Engineer: The target is a ketosteroid isomerase from a Deltaproteobacteria bacterium, and the binder is a nanobody.

Target: MRATHGSIDPGDPWMKTVKEATPTPAQPAQHAGLSSFRLMSTGKKEEWIALFAEDCLFEDPVGVSPLDPAGKGHRKSGLAAFWEKSIGLGKMTVECRKAKPRGKECAFLVDSKNEVAGYPPLEVEAIVIYRVNDAGKIISVRAFWEYDTSVQSTLPV

Starting nanobody: DVQLVESGGGLVQPGGSLRLSCAASGDIFRINVMGWYRQAPGKQRELVATILFGVSPDYADSVKGRFTISRDNAKNTVYLQMNSLRPEDTAVYYCNAKRYTSSNEVYEYWGQGTLVTVSS

Predicted complex (target, then binder):
Amino acid sequence: MRATHGSIDPGDPWMKTVKEATPTPAQPAQHAGLSSFRLMSTGKKEEWIALFAEDCLFEDPVGVSPLDPAGKGHRKSGLAAFWEKSIGLGKMTVECRKAKPRGKECAFLVDSKNEVAGYPPLEVEAIVIYRVNDAGKIISVRAFWEYDTSVQSTLPV
Amino acid sequence: DVQLVESGGGLVQPGGSLRLSCAASGDIFRINVMGWYRQAPGKQRELVATILFGVSPDYADSVKGRFTISRDNAKNTVYLQMNSLRPEDTAVYYCNAKRYTSSNEVYEYWGQGTLVTVSS
Repeated sequence: MRATHGSIDPGDPWMKTVKEATPTPAQPAQHAGLSSFRLMSTGKKEEWIALFAEDCLFEDPVGVSPLDPAGKGHRKSGLAAFWEKSIGLGKMTVECRKAKPRGKECAFLVDSKNEVAGYPPLEVEAIVIYRVNDAGKIISVRAFWEYDTSVQSTLPV
Repeated sequence: DVQLVESGGGLVQPGGSLRLSCAASGDIFRINVMGWYRQAPGKQRELVATILFGVSPDYADSVKGRFTISRDNAKNTVYLQMNSLRPEDTAVYYCNAKRYTSSNEVYEYWGQGTLVTVSS
């Protein structure tokens, strides 16, 4: 869809709708989250990791899970392993249905699909909260979804 | 109410091969991790291999390159192909299954074990 709203200037249409004359050109957390989804969907592992601040905490899903048995999340040093054991297993597609930005935070409703050879597609519907620092680097990702309903309970009976 | 039944253990000479099977039954549609553990006499039970549905298998260092875990979804069965067996692989091998829930809980299930003896 074209981002036109009556008089969209050569810039970002989101900038045209902001009433405040703020120096911030766009919603930085929304931008970071959408970049993250695009990089996951195009298999750009190193560029994806580069989106993250050194002190980040990545939780996907929040809580205990097979890739996070202690439920403590992943630091930046663990993101490569997480990619290889999940995102990078097959052809990943992440589509954002809704985004609710608030500057350095953004809540998303996303659908992801991972097409792994020899398996049915792995499909997840998640609410995901992204938070960024002043440099626009991701410092927190919290993804909320039900592991036991997305992997096994969605298989045909 | 998940039941795990192992089979395929036995006596084998060093350098030989065995294939263990773990048949899962009951409320299996909620299981998200399966694996194999082993316990040698006088030692602690240790992880051998795990398989997460749709994820690359993970292995203990001592068995990498020699053991392969796999899953047959049609039969609800997990296999452990053990090649180049050594006397130190002698142990009771246990199938393990885990269910990670949306309530931040993990439920764990064990089989009864199958004995593997590697001896000349």

Where is the site?

Analyst: It spans target loops around P66 and Y119, and helices around K85 and D148. Both chains are numbered sequentially, without an antibody scheme. All structures and outcomes here are computed predictions, and real binding may differ.

Engineer: The first step is I31N/L52K/Y100K/N104L on the binder. I31 has no steady contact, L52 meets target P66 and Y147, Y100 covers target V64 to P66, and N104 hydrogen-bonds to V64's backbone. Would the predicted hold be firmer?

Analyst: No, far weaker, with no reliable placement. Charged lysines may suit those largely nonpolar contacts poorly.

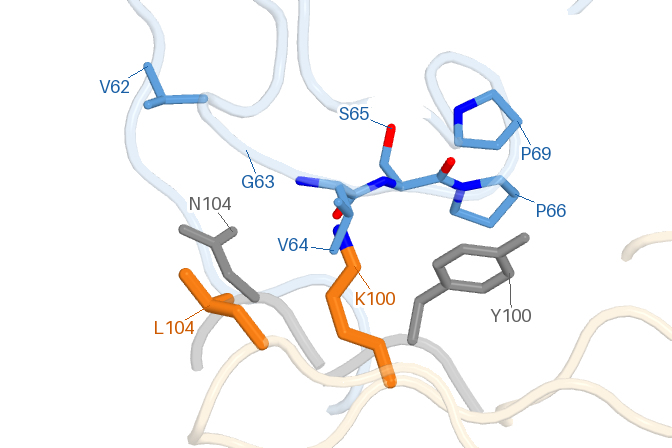
Y100K/N104L overlaid on the earlier pose near target V64 to P66, with old side chains gray, new ones orange and target residues blue. Throughout, dashed lines are the polar contacts of just the one model drawn; the discussion ignores those that don't recur across predictions.

Engineer: D58T/N104L changes that asparagine and an aspartate salt-bridged to target K85. Is it worth pursuing?

Analyst: Not for binding, which is predicted to be about unchanged. The pose shifts, T58 only grazes K85, and L104 meets target G63. New contacts, including binder L52 with target L67, may offset the lost polar bonds. The baseline stays.

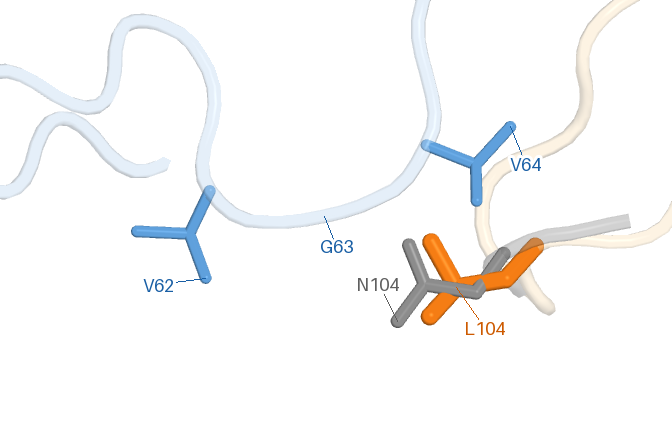
N104L beside target V62, G63 and V64.

Engineer: In G54A/S103T, G54 brushes target L89 and L122, while S103 has no steady partner. Is modelled binding more or less avid?

Analyst: More avid, making this the baseline. A54 rests against target Y119 and hydrogen-bonds to it through the backbone, while T103 stays unengaged. The methyl plausibly improves the fit, though it isn't tested alone.

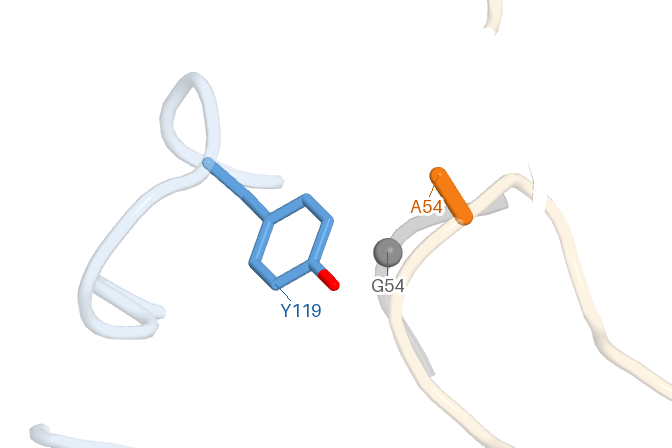
G54A beside target Y119, with the old binder overlaid on the new pose.

Engineer: Next is N32W/V55M/Y100V/N104V. N32 skims target Y147 and D148, V55 touches target V116 and Y119, and Y100 and N104 keep their original contacts. Would the modelled grip tighten?

Analyst: No, it loosens greatly, and no convincing complex emerges. Tryptophan may crowd the helix, or valine may cover too little at 100.

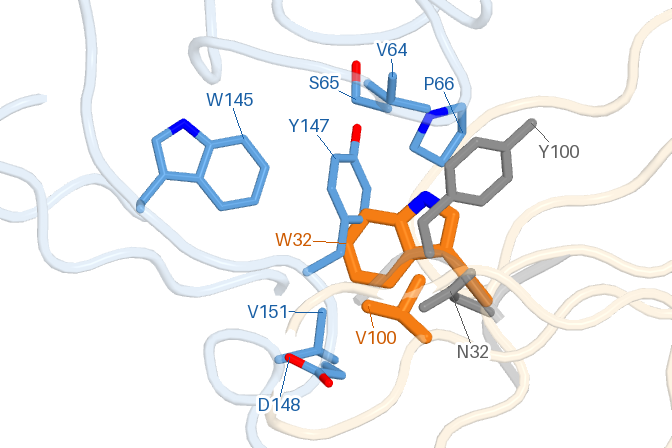
Y100V/N32W overlaid on the earlier pose near target P66, Y147 and D148.

Engineer: What about N32V/L52P/S56A/E105R? N32 and L52 sit as before, S56 touches target L89 and hydrogen-bonds to target K85's backbone, and E105 has no steady contact. Is it promising?

Analyst: Yes, it is predicted to bind better and becomes the baseline. V32 engages Y147, P52 keeps P66, and A56 touches K85 and L89, bonding to K85 backbone to backbone. R105 only grazes target V64. Compact nonpolar side chains seem to fit here, but no single mutation can take credit.

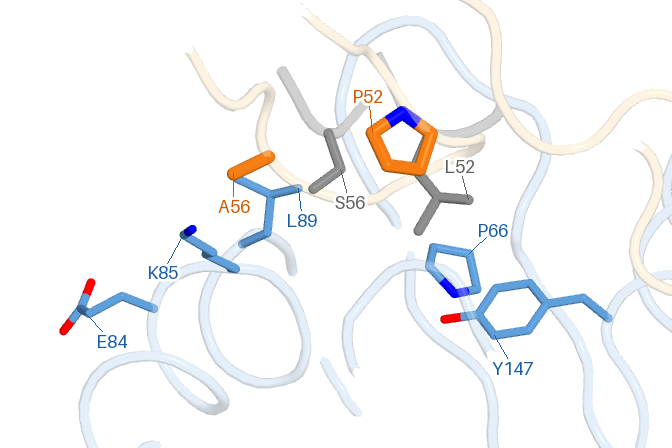
S56A/L52P near target P66, K85, L89 and Y147.

Engineer: With V33I/R99Y, V33 lies against target P66 and R99 salt-bridges to target D148. Which way does computed avidity move?

Analyst: Sharply down, with no dependable pose. Tyrosine cannot replace the positive charge facing D148, and isoleucine may crowd P66.

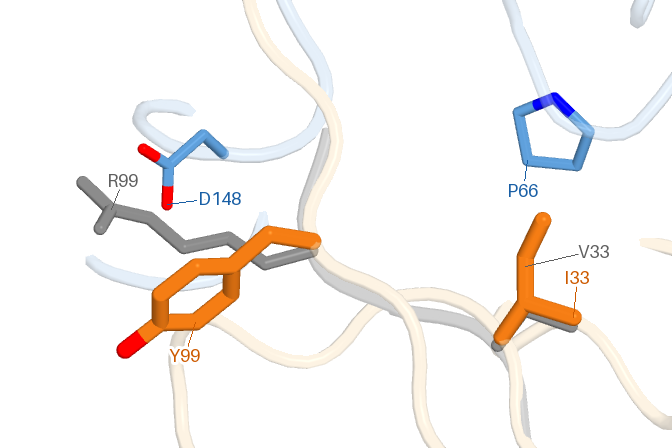
R99Y/V33I overlaid on the earlier pose near target P66 and D148.

Engineer: A54F/R99M/Y100H/V106W also changes that arginine. A54 meets target V116, Y119 and L122, V106 meets target V64, and Y100 now adds a backbone bond to target D148. Would the predicted hold improve?

Analyst: No, it is far weaker, and the binder's position is uncertain. The lost charge or the bulky rings at 54 and 106 could be responsible.

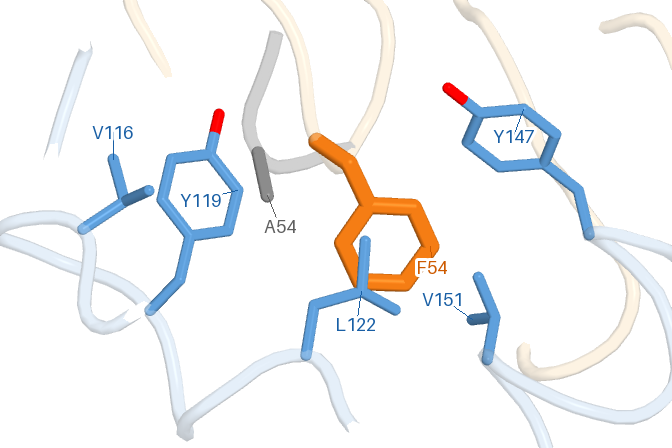
A54F overlaid on the earlier pose near target V116, Y119 and L122.

Engineer: Consider P52F/A56Y/T101K/N104I. P52 sits on target P66, A56 on target K85 and L89, T101 brushes target D148, and N104 meets target G63 and V64. Is this one to pursue?

Analyst: No, expected binding is much worse, without a trustworthy pose. Aromatic rings may not fit where proline and alanine do.

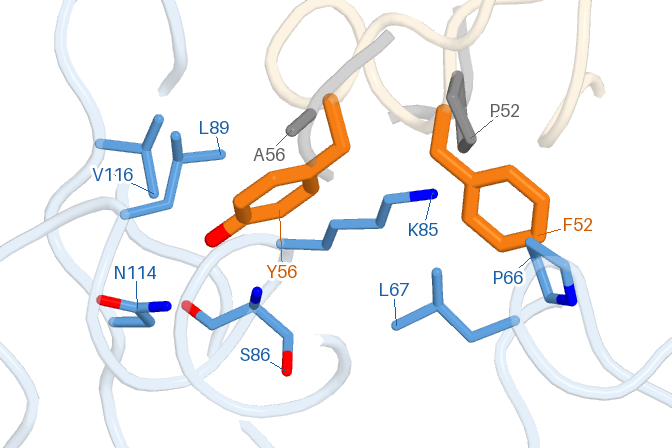
A56Y/P52F overlaid on the earlier pose near target P66, K85 and L89.

Engineer: Then comes F29S/F53G/V55P/N104G. F29 skims target V151, Q152 and L155, and F53 contacts target Y119, P120, L122, V151 and L155. V55 meets target L67 and K85, and N104 sits as before. More or less avid in the model?

Analyst: Far less, with no credible placement. Glycine strips away F53's broad hydrophobic contact, a likely cost, though the other mutations may contribute.

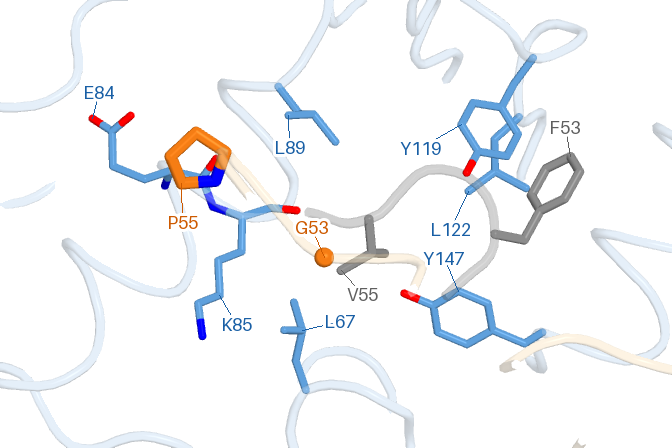
F53G/V55P overlaid on the earlier pose near target L67, K85, Y119 and L122.

Engineer: F29S/V33T pairs the same change at 29 with one at the valine touching target P66. Would the computed hold be firmer?

Analyst: Yes, much firmer, and it becomes the baseline. S29 nestles against target Q152 and hydrogen-bonds to it, including backbone to backbone. Binder R30 also bonds to Q152, and binder V32 gains target D148, while T33 only grazes P66. Serine may let CDR1 approach the helix more closely, although T33's share is unknown.

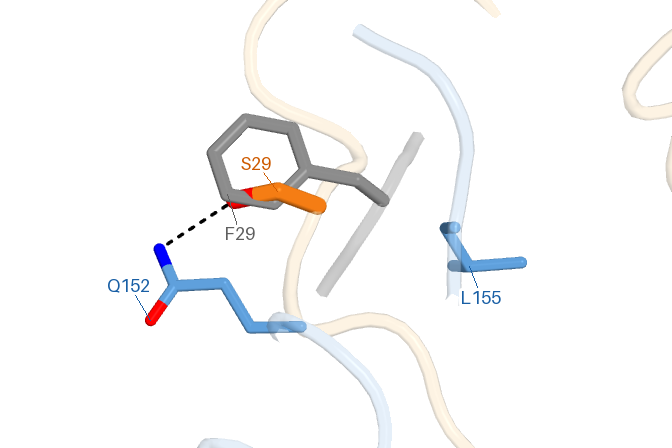
F29S beside target Q152 and L155.

Engineer: In R30K/Y100R, R30 salt-bridges to target D148 and bonds to Q152, while Y100 covers target V64 to P66 and bonds to D148. Is it worth taking further?

Analyst: No, predicted binding is far worse. The pose shifts and R100 forms salt bridges with target E146 and D148, but leaves the V64 loop. K30 merely brushes Q152, and binder R99 loses its bridge. The new charge pairs apparently cannot repay those losses.

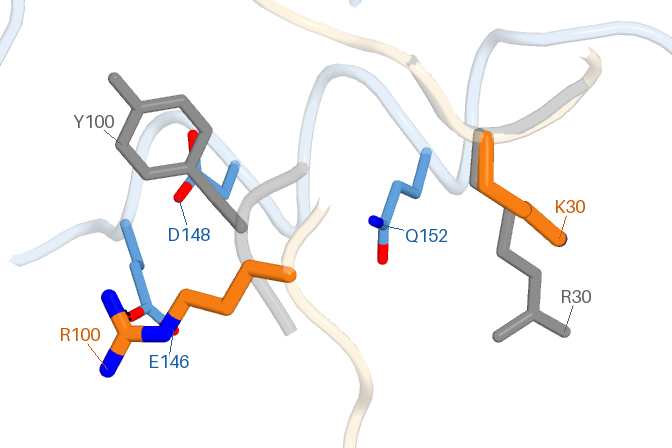
Y100R/R30K near target E146, D148 and Q152, with the old binder overlaid on the new pose.

Engineer: V32N/P52L restores two starting residues. V32 contacts target Y147, D148 and V151, and P52 contacts target P66. How does expected avidity compare?

Analyst: It is far lower. L52 still reaches P66, but N32 hardly meets the helix. Binder R30 loses target Q152, and binder F53 loses its backbone bond to Y147. This suggests V32, P52 or both help seat the neighbouring residues.

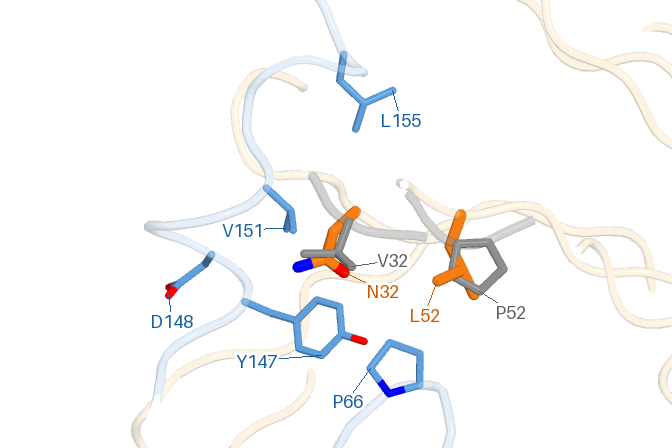
V32N/P52L near target P66, Y147, D148 and V151.

Engineer: A54G/Y100F trims the methyl touching target V116 and L122, and the hydroxyl from the ring over target V64 to P66. Would the modelled grip strengthen?

Analyst: No, it weakens greatly. G54 makes only glancing contacts. F100 still covers the loop but loses the backbone bond to target D148. Either loss may matter, and the contacts don't show how a hydroxyl would support that bond.

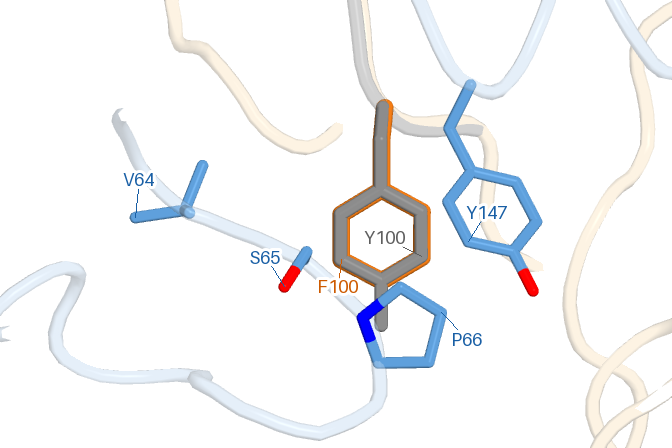
Y100F beside target V64, S65, P66 and Y147.

Engineer: P52D/R105T changes the proline on target P66 and the arginine brushing target V64. Is that worth pursuing?

Analyst: No, computed binding is much worse. T105 still brushes V64, but D52 scarcely reaches P66. The pose shifts, and binder R30 loses its bonds to target D148 and Q152. A carboxylate probably suits the nonpolar P66 ring poorly.

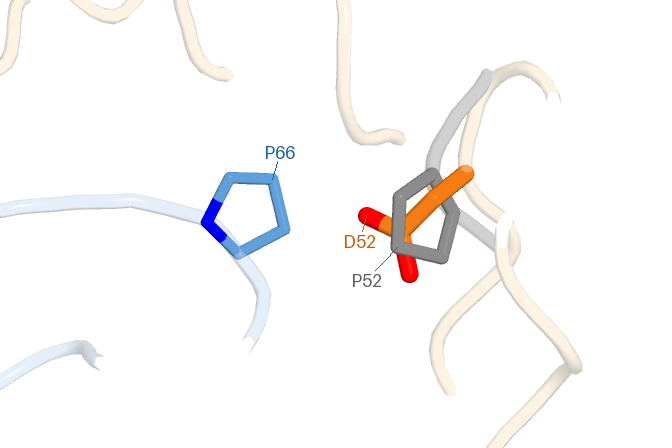
P52D beside target P66.

Engineer: Take V32N/F53N/A56S/N104G. V32 lies on the target's Y147 helix, F53 spans target Y119 to L155, A56 meets target K85 and L89, and N104 bonds to target V64. More or less avid, by prediction?

Analyst: Far less, and no reliable complex appears. Polar replacements at three nonpolar contacts are a plausible cause.

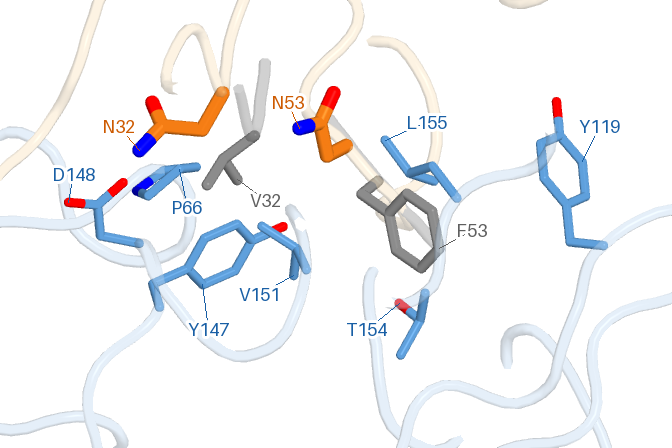
F53N/V32N near target Y119, Y147, V151 and L155.

Engineer: Which design is best overall?

Analyst: The one carrying F29S/N32V/V33T/L52P/G54A/S56A/S103T/E105R, predicted to bind far better than the start, with a confidently modelled interface.

Final nanobody: DVQLVESGGGLVQPGGSLRLSCAASGDISRIVTMGWYRQAPGKQRELVATIPFAVAPDYADSVKGRFTISRDNAKNTVYLQMNSLRPEDTAVYYCNAKRYTSTNRVYEYWGQGTLVTVSS

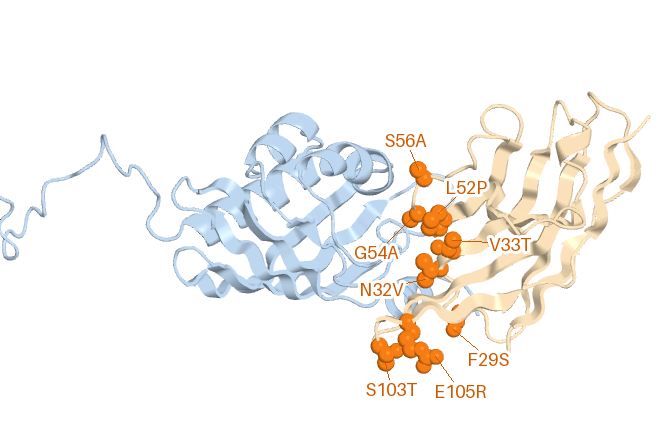
The final complex, target pale blue and binder pale orange, with side chains that differ from the start as orange spheres.

Engineer: What does this target want from a binder?

Analyst: The predictions favor serine at binder 29 facing target Q152, arginines at 30 and 99 facing target D148, and valine at 32 against target Y147 and V151. In CDR2, they favor phenylalanine at 53 across the target's hydrophobic patch at Y119, L122 and L155, flanked by compact P52, A54 and A56. In CDR3, they favor tyrosine at 100 over target V64 to P66, while N104 looks more replaceable.

They disfavor charge at 52, bulky rings at 32, 52, 54 or 56, and giving up R30, F53, R99 or Y100. Every step combines mutations, so these single-position preferences remain inferences.